Designing a nanobody against a Bosea DUF736 protein

The target, a DUF736 domain-containing protein from an unclassified Bosea, has this sequence: MIDIGSFQQSGDGYVGTLTTLSTTAELTFEPFERQSDKAPDFRILHAGREVGGAWRRQSKAGVAFLSVAIQDPSFPCPVRAALFQPRTPKSKSWPLVWDRSGTRD

The starting nanobody is: EVQLVESGGGLVQPGGSLRLSCTASGMTSNIYLMGWYRQAPGNQRELAATINSGGDPLYADSVKGRFTISRDKNTVYLQMNSLKPEDTAVYYCHLLRMGRGAYLEDYWGQGTQVTVSS

Predicted complex (target, then binder):
């Protein structure tokens, strides 16, 4: 697993940076008024353009996270990642964590 | 599948110490969290401590300053100091793994009894 971003709460959403070997991009997670159960809780913006979505999830043990999907023409497939809560009250950083083995053709 | 094997429980007097360990085997790639939940009789299972892949711990308020969690690859340890009767519970090893598509999978050990009594 690899940290591919760091985000902070900003209003009702999140702002942060996606960082890969070839890419550094500022992303905004903007709250989204859901129209269906499948709609994301956030839309993800880069330079004002929608590039993905995020969904509030919990593990069976009750660990809260956001399930994240980001799509760009330069990606061989959509990036699937998890946005986890900060580990301490003093930290404001929400890590975006990617699973290398989770990538599909 | 993942298998979790706990050890280190037992009977101890108030103020005493115990050290729990838990080793994961099987499909152990992409472990995000390992940690300990505990369940006293008549209560729901509750978080005691977790540690993430970066080594960052998180503690329940009830154990802060007394318990220390650490991790060495697929083994997690819980050092429990200054034990109190209210720490009496079955302690369950918990593992949170990131599977394909960033799905999270929970795994549990069978539990180890910790009893703090005079």
């Amino acid at each position: 697993m690899i940290d591919i971003g760091s985000f902070q709460q900003s209003g009702d959403g999140y702002v942060g940076t996606l960082t890969t070997l070839s890419t550094t991009a500022e992303l905004t997670f903007e709250p989204f008024e859901r129209q269906s159960d499948k709609a994301p809780d956030f839309r993800i913006l880069h330079a004002g353009r929608e590039v993905g979505g995020a969904w509030r999830r919990q593990s069976k043990a009750g660990v809260a996270f956001l399930s994240v999907a980001i799509q760009d023409p330069s990606f061989p497939c959509p990036v699937r990642a998890a946005l986890f809560q900060p580990r301490t009250p003093k930290s404001k950083s929400w890590p975006l964590v990617w699973d290398r083995s989770g990538t599909r053709d | 599948e993942v298998q979790l094997v706990e050890s280190g429980g037992g009977l101890v007097q108030p103020g005493g110490s115990l050290r729990l360990s838990c080793t994961a085997s099987g499909m152990t790639s992409n472990i995000y969290l390992m940690g300990w939940y505990r369940q006293a009789p008549g209560n729901q299972r509750e978080l005691a401590a977790t540690i993430n892949s970066g080594g960052d711990p998180l503690y329940a308020d009830s154990v802060k300053g007394r318990f220390t969690i650490s991790r060495d690859k697929n083994t997690v340890y819980l050092q429990m100091n200054s034990l109190k009767p209210e720490d009496t519970a079955v302690y369950y090893c918990h593992l949170l793994r990131m599977g394909r598509g960033a799905y999270l999978e929970d795994y549990w050990g069978q539990g180890t009894q910790v009893t703090v009594s005079s």

Numbering runs sequentially along each chain, with no antibody scheme. The site includes a target segment from Ser59 to Phe65, a loop from Phe84 to Pro89, and a largely nonpolar patch formed by Met1, Phe84 and Val97, with Asp99 nearby. The nanobody approaches with all three CDR loops and part of its framework. Every structure and outcome here comes from a prediction model, and no binding was measured.

The first round makes the change Asp56Tyr in CDR2, where the aspartate lies against target Arg87 and hydrogen-bonds to it through the backbone. What happens when an aromatic ring replaces the acid? The change is expected to enhance affinity, and the variant becomes the current lead. Tyr56 rests on target Thr88 and Pro89, while binder Asn52 bonds to the Arg87 backbone. Fuller coverage of this loop probably helps.

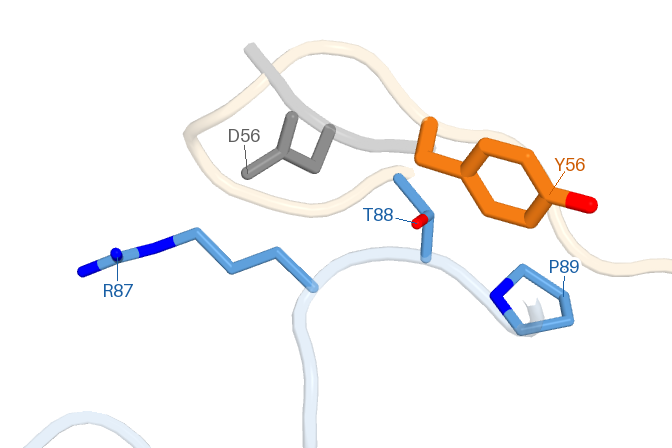
Asp56Tyr beside target Arg87, Thr88 and Pro89, with the old side chain in gray, the new in orange and target residues in blue. In every panel, a dashed line is a polar contact in that particular model; the text counts only contacts that most of the models share.

In CDR1, Tyr32 touches target Phe84. How does Tyr32Met compare? It outperforms the current lead in silico and takes its place. Met32 reaches target Met1 and Val97 as well as Phe84, suggesting that a flexible, nonpolar chain fits this patch better than a rigid ring.

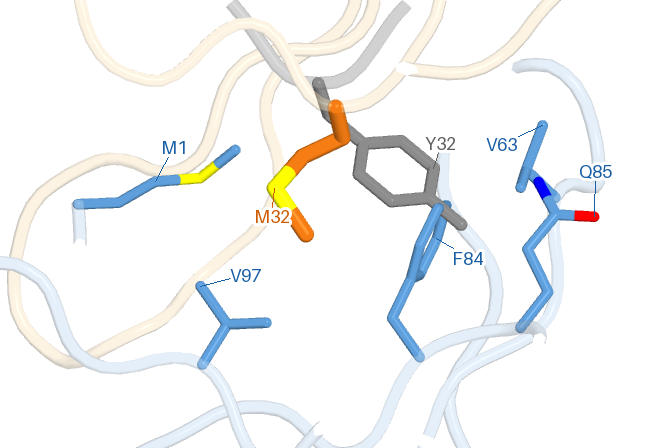
Tyr32Met among target Met1, Phe84 and Val97.

Tyr56 lies on target Thr88 and Pro89, and Gly101 in CDR3 grazes target Arg80 and Gly102. What do Tyr56Phe and Gly101Gln do together? Predicted binding stays about level, so the lead is unchanged. Phe56 keeps the loop contacts and adds Arg87, and Gln101 meets Arg80. The tyrosine hydroxyl looks dispensable, though the paired changes could mask each other.

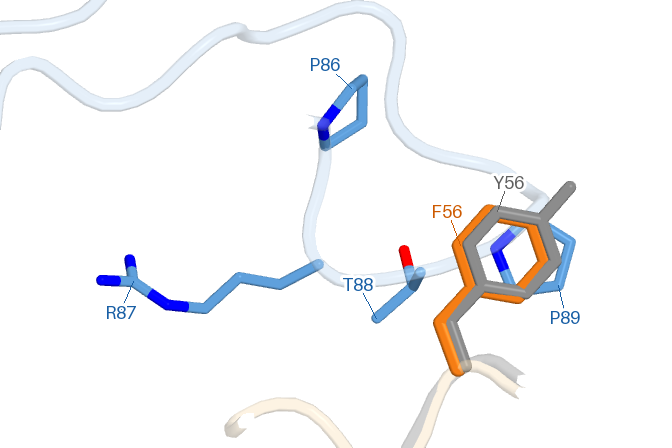
Tyr56Phe, one of the paired changes, beside target Pro86, Arg87, Thr88 and Pro89.

Asp106 in CDR3 hydrogen-bonds to target Ser59 and to the backbone of Lys60 and Ala61. What follows from Asp106Glu, which lengthens the acid by one carbon? Affinity is expected to fall sharply. Glu106 retains those bonds, but it no longer sits snugly on Ala61, and framework Tyr37 loses its bond to that residue. The extra length may disturb a close fit.

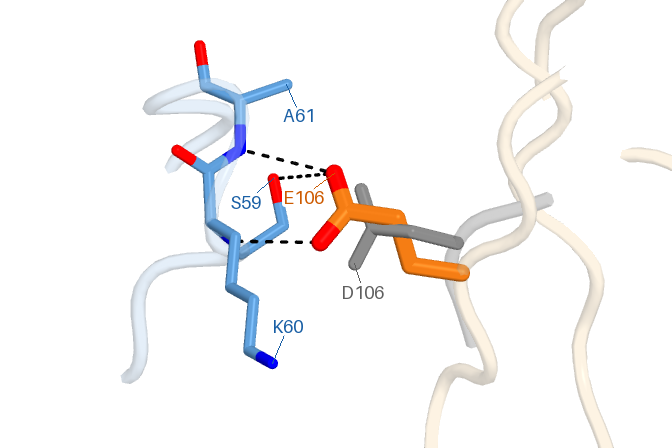
Asp106Glu facing target Ser59, Lys60 and Ala61.

And what of Asp106Ala, which shortens the same side chain to a methyl group? The calculation strongly disfavors it and cannot place the nanobody with confidence. Alanine has no side-chain oxygens to bond with the Ser59 segment. Taken with the glutamate result, this implies that both the chemistry and the reach of aspartate matter.

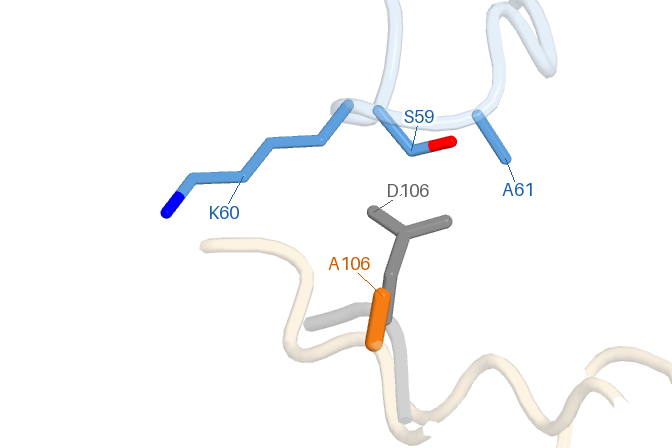
Asp106Ala, overlaid on the earlier design's pose, near target Ser59, Lys60 and Ala61.

Met98 in CDR3 lies against target Met1, Val97, Trp98 and Asp99. What does Met98Phe bring? The calculation shows no real preference, and methionine stays. The ring gives up Met1 but reaches target Ala81, Ala82 and Gly102, apparently an even trade between two hydrophobic side chains.

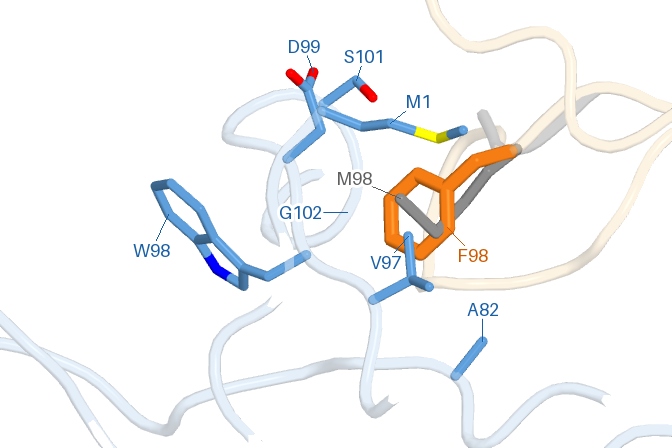
Met98Phe with target Met1, Ala82, Val97, Trp98 and Asp99.

The next round pairs Tyr56Asn, at the residue covering target Thr88 and Pro89, with Glu105Lys, at a CDR3 residue lacking any steady target contact. How does the pair fare? It is predicted to boost binding, and both changes enter the current lead. Asn56 hydrogen-bonds to the backbone of target Pro86, Arg87 and Thr88, and binder Asn52 gains a bond to Gln85. Lys105 finds no steady partner, although its charge may suit nearby target Asp105. Neither change can be credited alone.

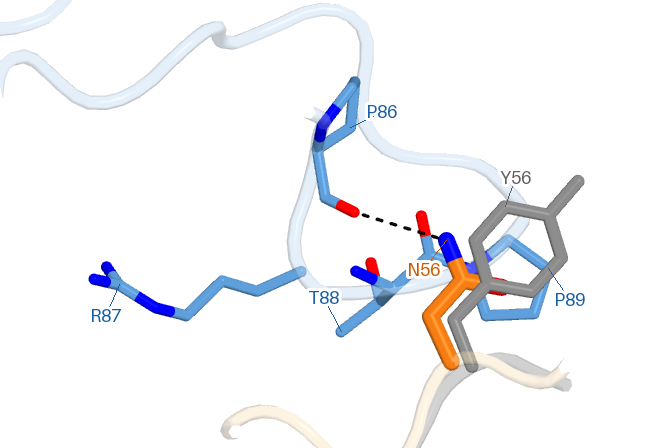
Tyr56Asn, one of the paired changes, along target Pro86, Arg87, Thr88 and Pro89.

Gly54 in CDR2 only brushes target Arg87. What is the effect of Gly54Tyr? The variant underperforms in silico. The ring does lie against Arg87, but binder Asn52 trades its bonds to Gln85 and Pro86 for one to Arg87, and Tyr37 loses its bond to Ala61. A side chain here seems to shift how CDR2 sits.

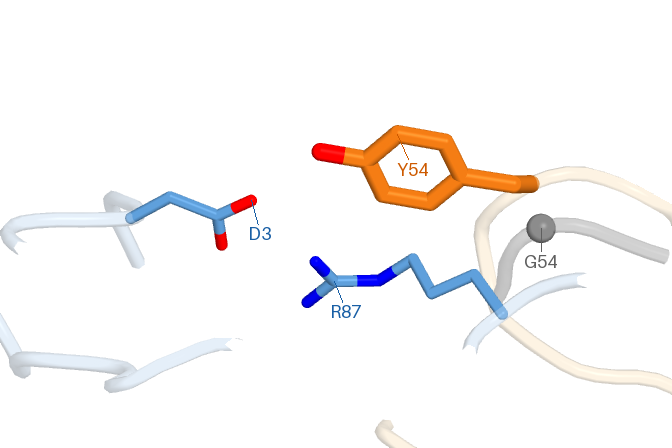
Gly54Tyr near target Asp3 and Arg87.

The binder's Gly99, in CDR3, is in faint contact with target Asp99, Thr103 and Asp105. With those acids nearby, how does Gly99Lys do? It is predicted to diminish binding severely. The lysine forms no salt bridge and only skims Asp99, while binder Asn52 and Asn56 lose their bonds to Gln85 and Pro86, respectively. An unpaired charge may be costly here, though the contacts leave the size of the loss unexplained.

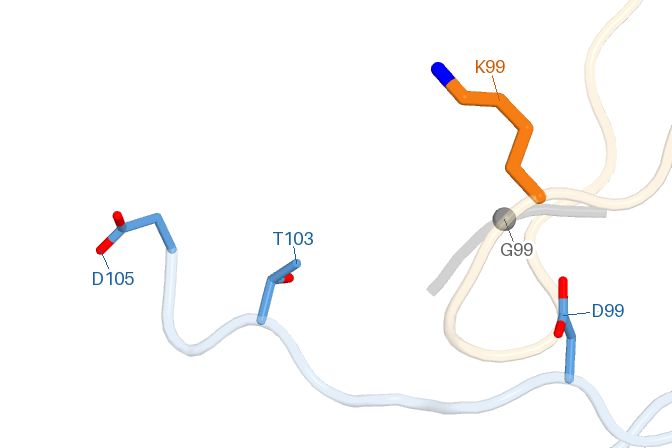
Gly99Lys near target Asp99, Thr103 and Asp105.

Met32 spans target Met1, Phe84 and Val97. Now that the lead has moved on, what does the reversal Met32Tyr do? It is heavily disfavored by the calculation. Tyrosine again reaches only Phe84, binder Leu33 loses touch with that residue, and Tyr37 leaves Ala61. This supports the idea that methionine's shape helps seat the wider interface.

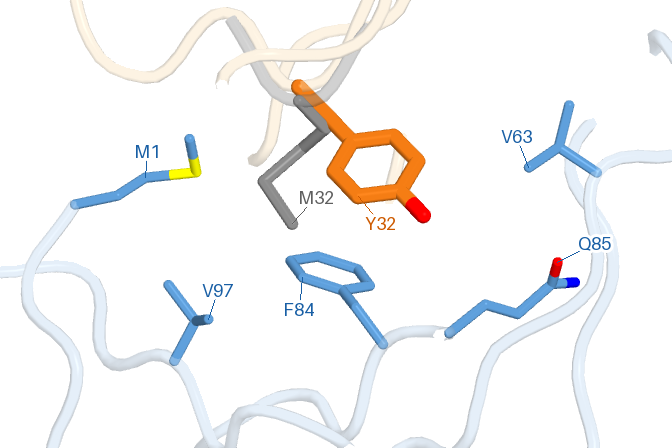
Met32Tyr among target Met1, Phe84 and Val97.

Asn30 in CDR1 hydrogen-bonds to target Asp99 and the Met1 backbone, while Arg97 in CDR3 forms a salt bridge with target Asp105. What comes of combining Asn30Lys and Arg97Gln? The pair is expected to reduce affinity. Lys30 still touches Met1 but makes neither bond, and Gln97 has no lasting contact. Either loss could be responsible, and a new bond from binder Ser29 to Asp99 evidently does not compensate.

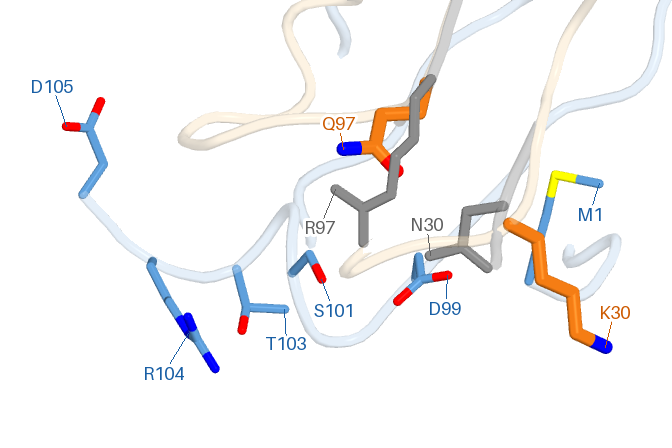
Asn30Lys and Arg97Gln with target Met1, Asp99 and Asp105.

Asn56 bonds along the target backbone from Pro86 to Thr88, and its neighbor Pro57 just grazes Pro89. How do Asn56Ser and Pro57Thr compare? They perform about as well as the current lead in silico and are not adopted. Ser56 keeps the backbone-to-backbone bond with Arg87 and touches Thr88, while Thr57 makes no steady contact. Asparagine's side-chain bonds may therefore be less important than they look.

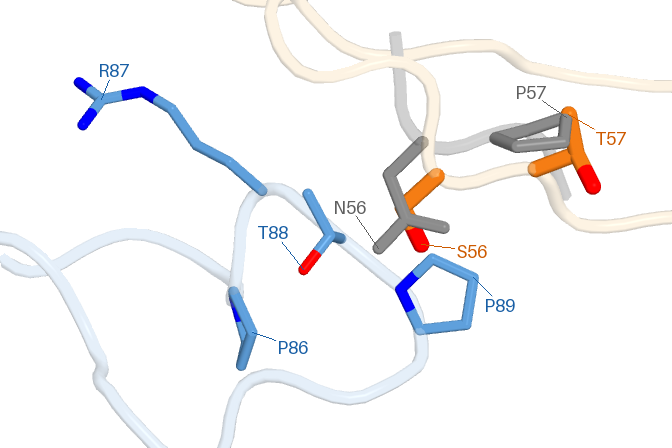
Asn56Ser and Pro57Thr beside target Pro86, Arg87, Thr88 and Pro89.

Ile31 in CDR1 makes only glancing contact with target Met1. What does Ile31Arg do? Predicted binding drops steeply, and no reliable arrangement of the complex emerges. A long, charged side chain may be hard to fit beside the nonpolar patch, or it may unsettle CDR1 itself.

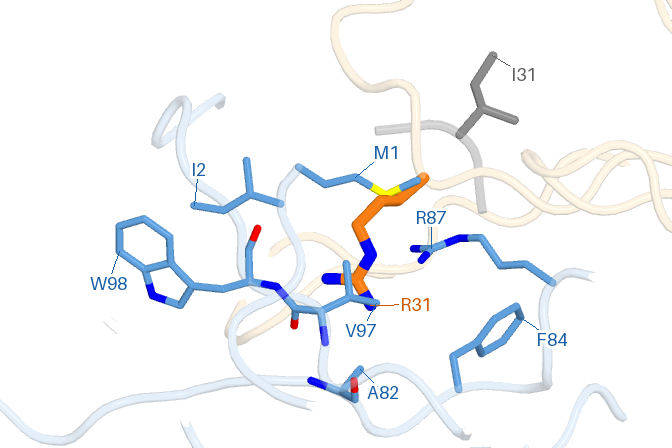
Ile31Arg, overlaid on the earlier design's pose, near target Met1, Phe84, Arg87 and Val97.

Tyr107 in CDR3 has no persistent target contact. What happens when Tyr107Phe removes its hydroxyl? Expected affinity hardly moves, and tyrosine is kept. Phenylalanine finds no partner either, so the hydroxyl seems to contribute little in this lead.

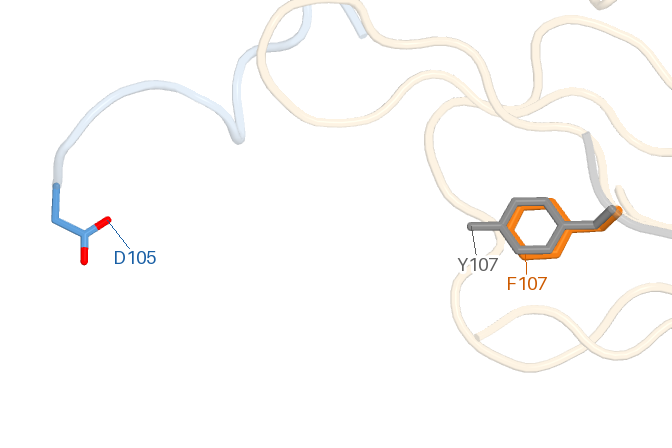
Tyr107Phe near target Asp105.

Back at Gly54, which skims target Arg87, how does Gly54Ala fare? The calculation disfavors it. Alanine touches Arg87, and the same bonds from binder Asn52 and Tyr37 disappear as with tyrosine. Since even a methyl group does this, the turn may need glycine's backbone freedom or its lack of bulk.

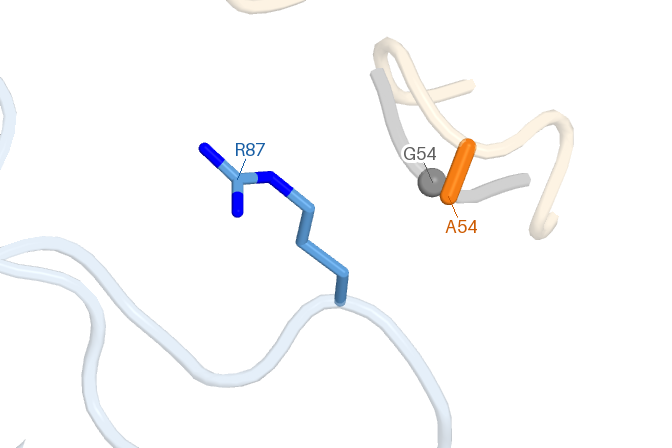
Gly54Ala beside target Arg87.

Leu96 in CDR3 nestles against target Val63 and Phe84. What is the result of Leu96Thr? The variant underperforms by a wide margin in silico, and its position on the target becomes uncertain. Shorter and more polar, threonine probably cannot fill the hydrophobic space between those residues.

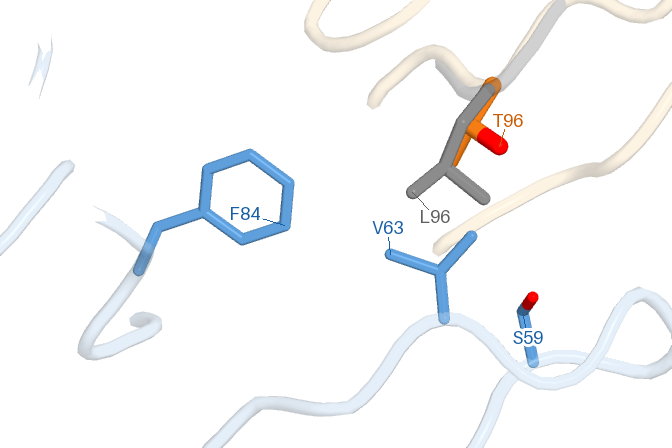
Leu96Thr, overlaid on the earlier design's pose, near target Ser59, Val63 and Phe84.

Gly101 lightly touches target Arg80. What does a large ring do there, in Gly101Tyr? Predicted binding is essentially unchanged, and glycine remains. Tyrosine lies against Arg80, as glutamine did earlier, so this contact seems to be peripheral.

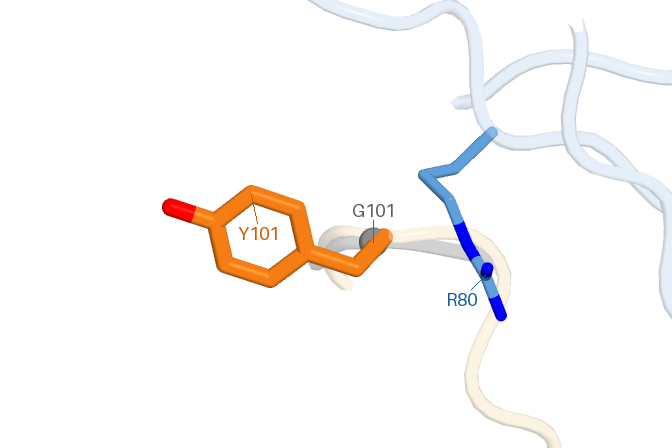
Gly101Tyr beside target Arg80.

Ile31, at the edge of target Met1, is changed again. How does Ile31Val compare? The calculation treats the two about equally, and the lead stands. Valine brushes Met1 just as lightly. Set against the arginine result, this suggests that a compact nonpolar residue is enough.

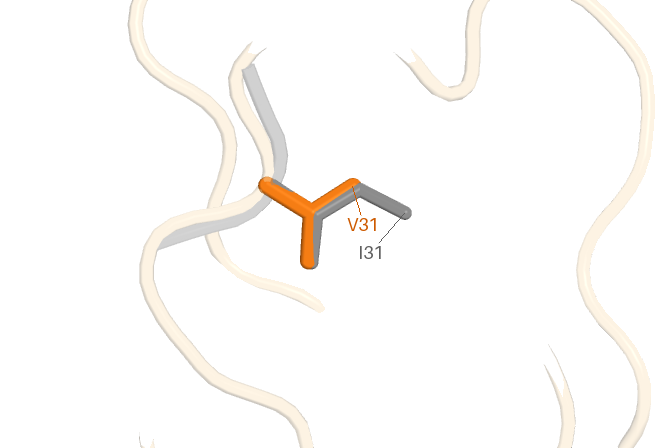
Ile31Val, with no target residue close enough to be drawn.

The binder's Gly99 still hovers near target Asp99, Thr103 and Asp105. What does Gly99Leu do? It is expected to enhance affinity and joins the current lead. Leu99 rests against target Asp105, binder Arg100 settles on target Gly102 and Thr103, and binder Asn30 gains a bond to Thr103. The position evidently has room for a side chain, and an uncharged, branched one may organize these contacts in a way lysine does not.

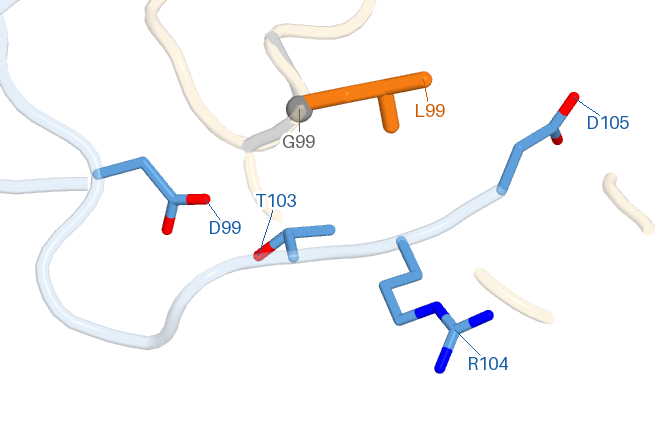
Gly99Leu with target Asp99, Thr103, Arg104 and Asp105.

The best design overall carries Tyr32Met, Asp56Asn, Gly99Leu and Glu105Lys. It far outperforms the starting nanobody in silico, with a confidently predicted interface in which the binder's Lys105 now forms a salt bridge with target Asp105. Its sequence is: EVQLVESGGGLVQPGGSLRLSCTASGMTSNIMLMGWYRQAPGNQRELAATINSGGNPLYADSVKGRFTISRDKNTVYLQMNSLKPEDTAVYYCHLLRMLRGAYLKDYWGQGTQVTVSS

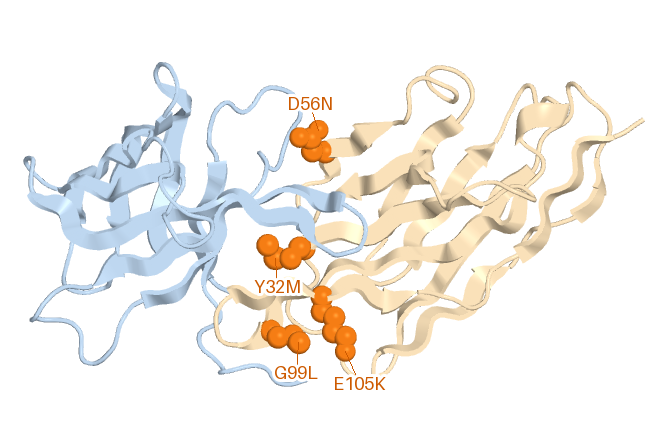
The final complex, with the target in pale blue, the nanobody in pale orange and side chains that differ from the start as orange spheres.

For this target, the predictions favor well-fitted nonpolar side chains around Phe84: methionine at binder position 32 to reach target Met1 and Val97, leucine at 96 against target Val63, and methionine or phenylalanine at 98. They favor aspartate at binder position 106 for the target's Ser59 to Ala61 segment, and leucine at 99 beside target Asp105. Along the target's Arg87 loop, binder position 54 does best as glycine, while 56 accepts aromatic or small neutral polar residues. The binder's Asn30, Arg97 and Lys105 are worth keeping, though each was tested only in a pair, and its positions 101 and 107 appear tolerant.

The calculations argue against a longer acid or alanine at binder position 106, tyrosine at 32, threonine at 96, and added bulk at 54. They also disfavor arginine at 31 and lysine at 99, a reminder that acids on the target do not make every nearby positive charge useful.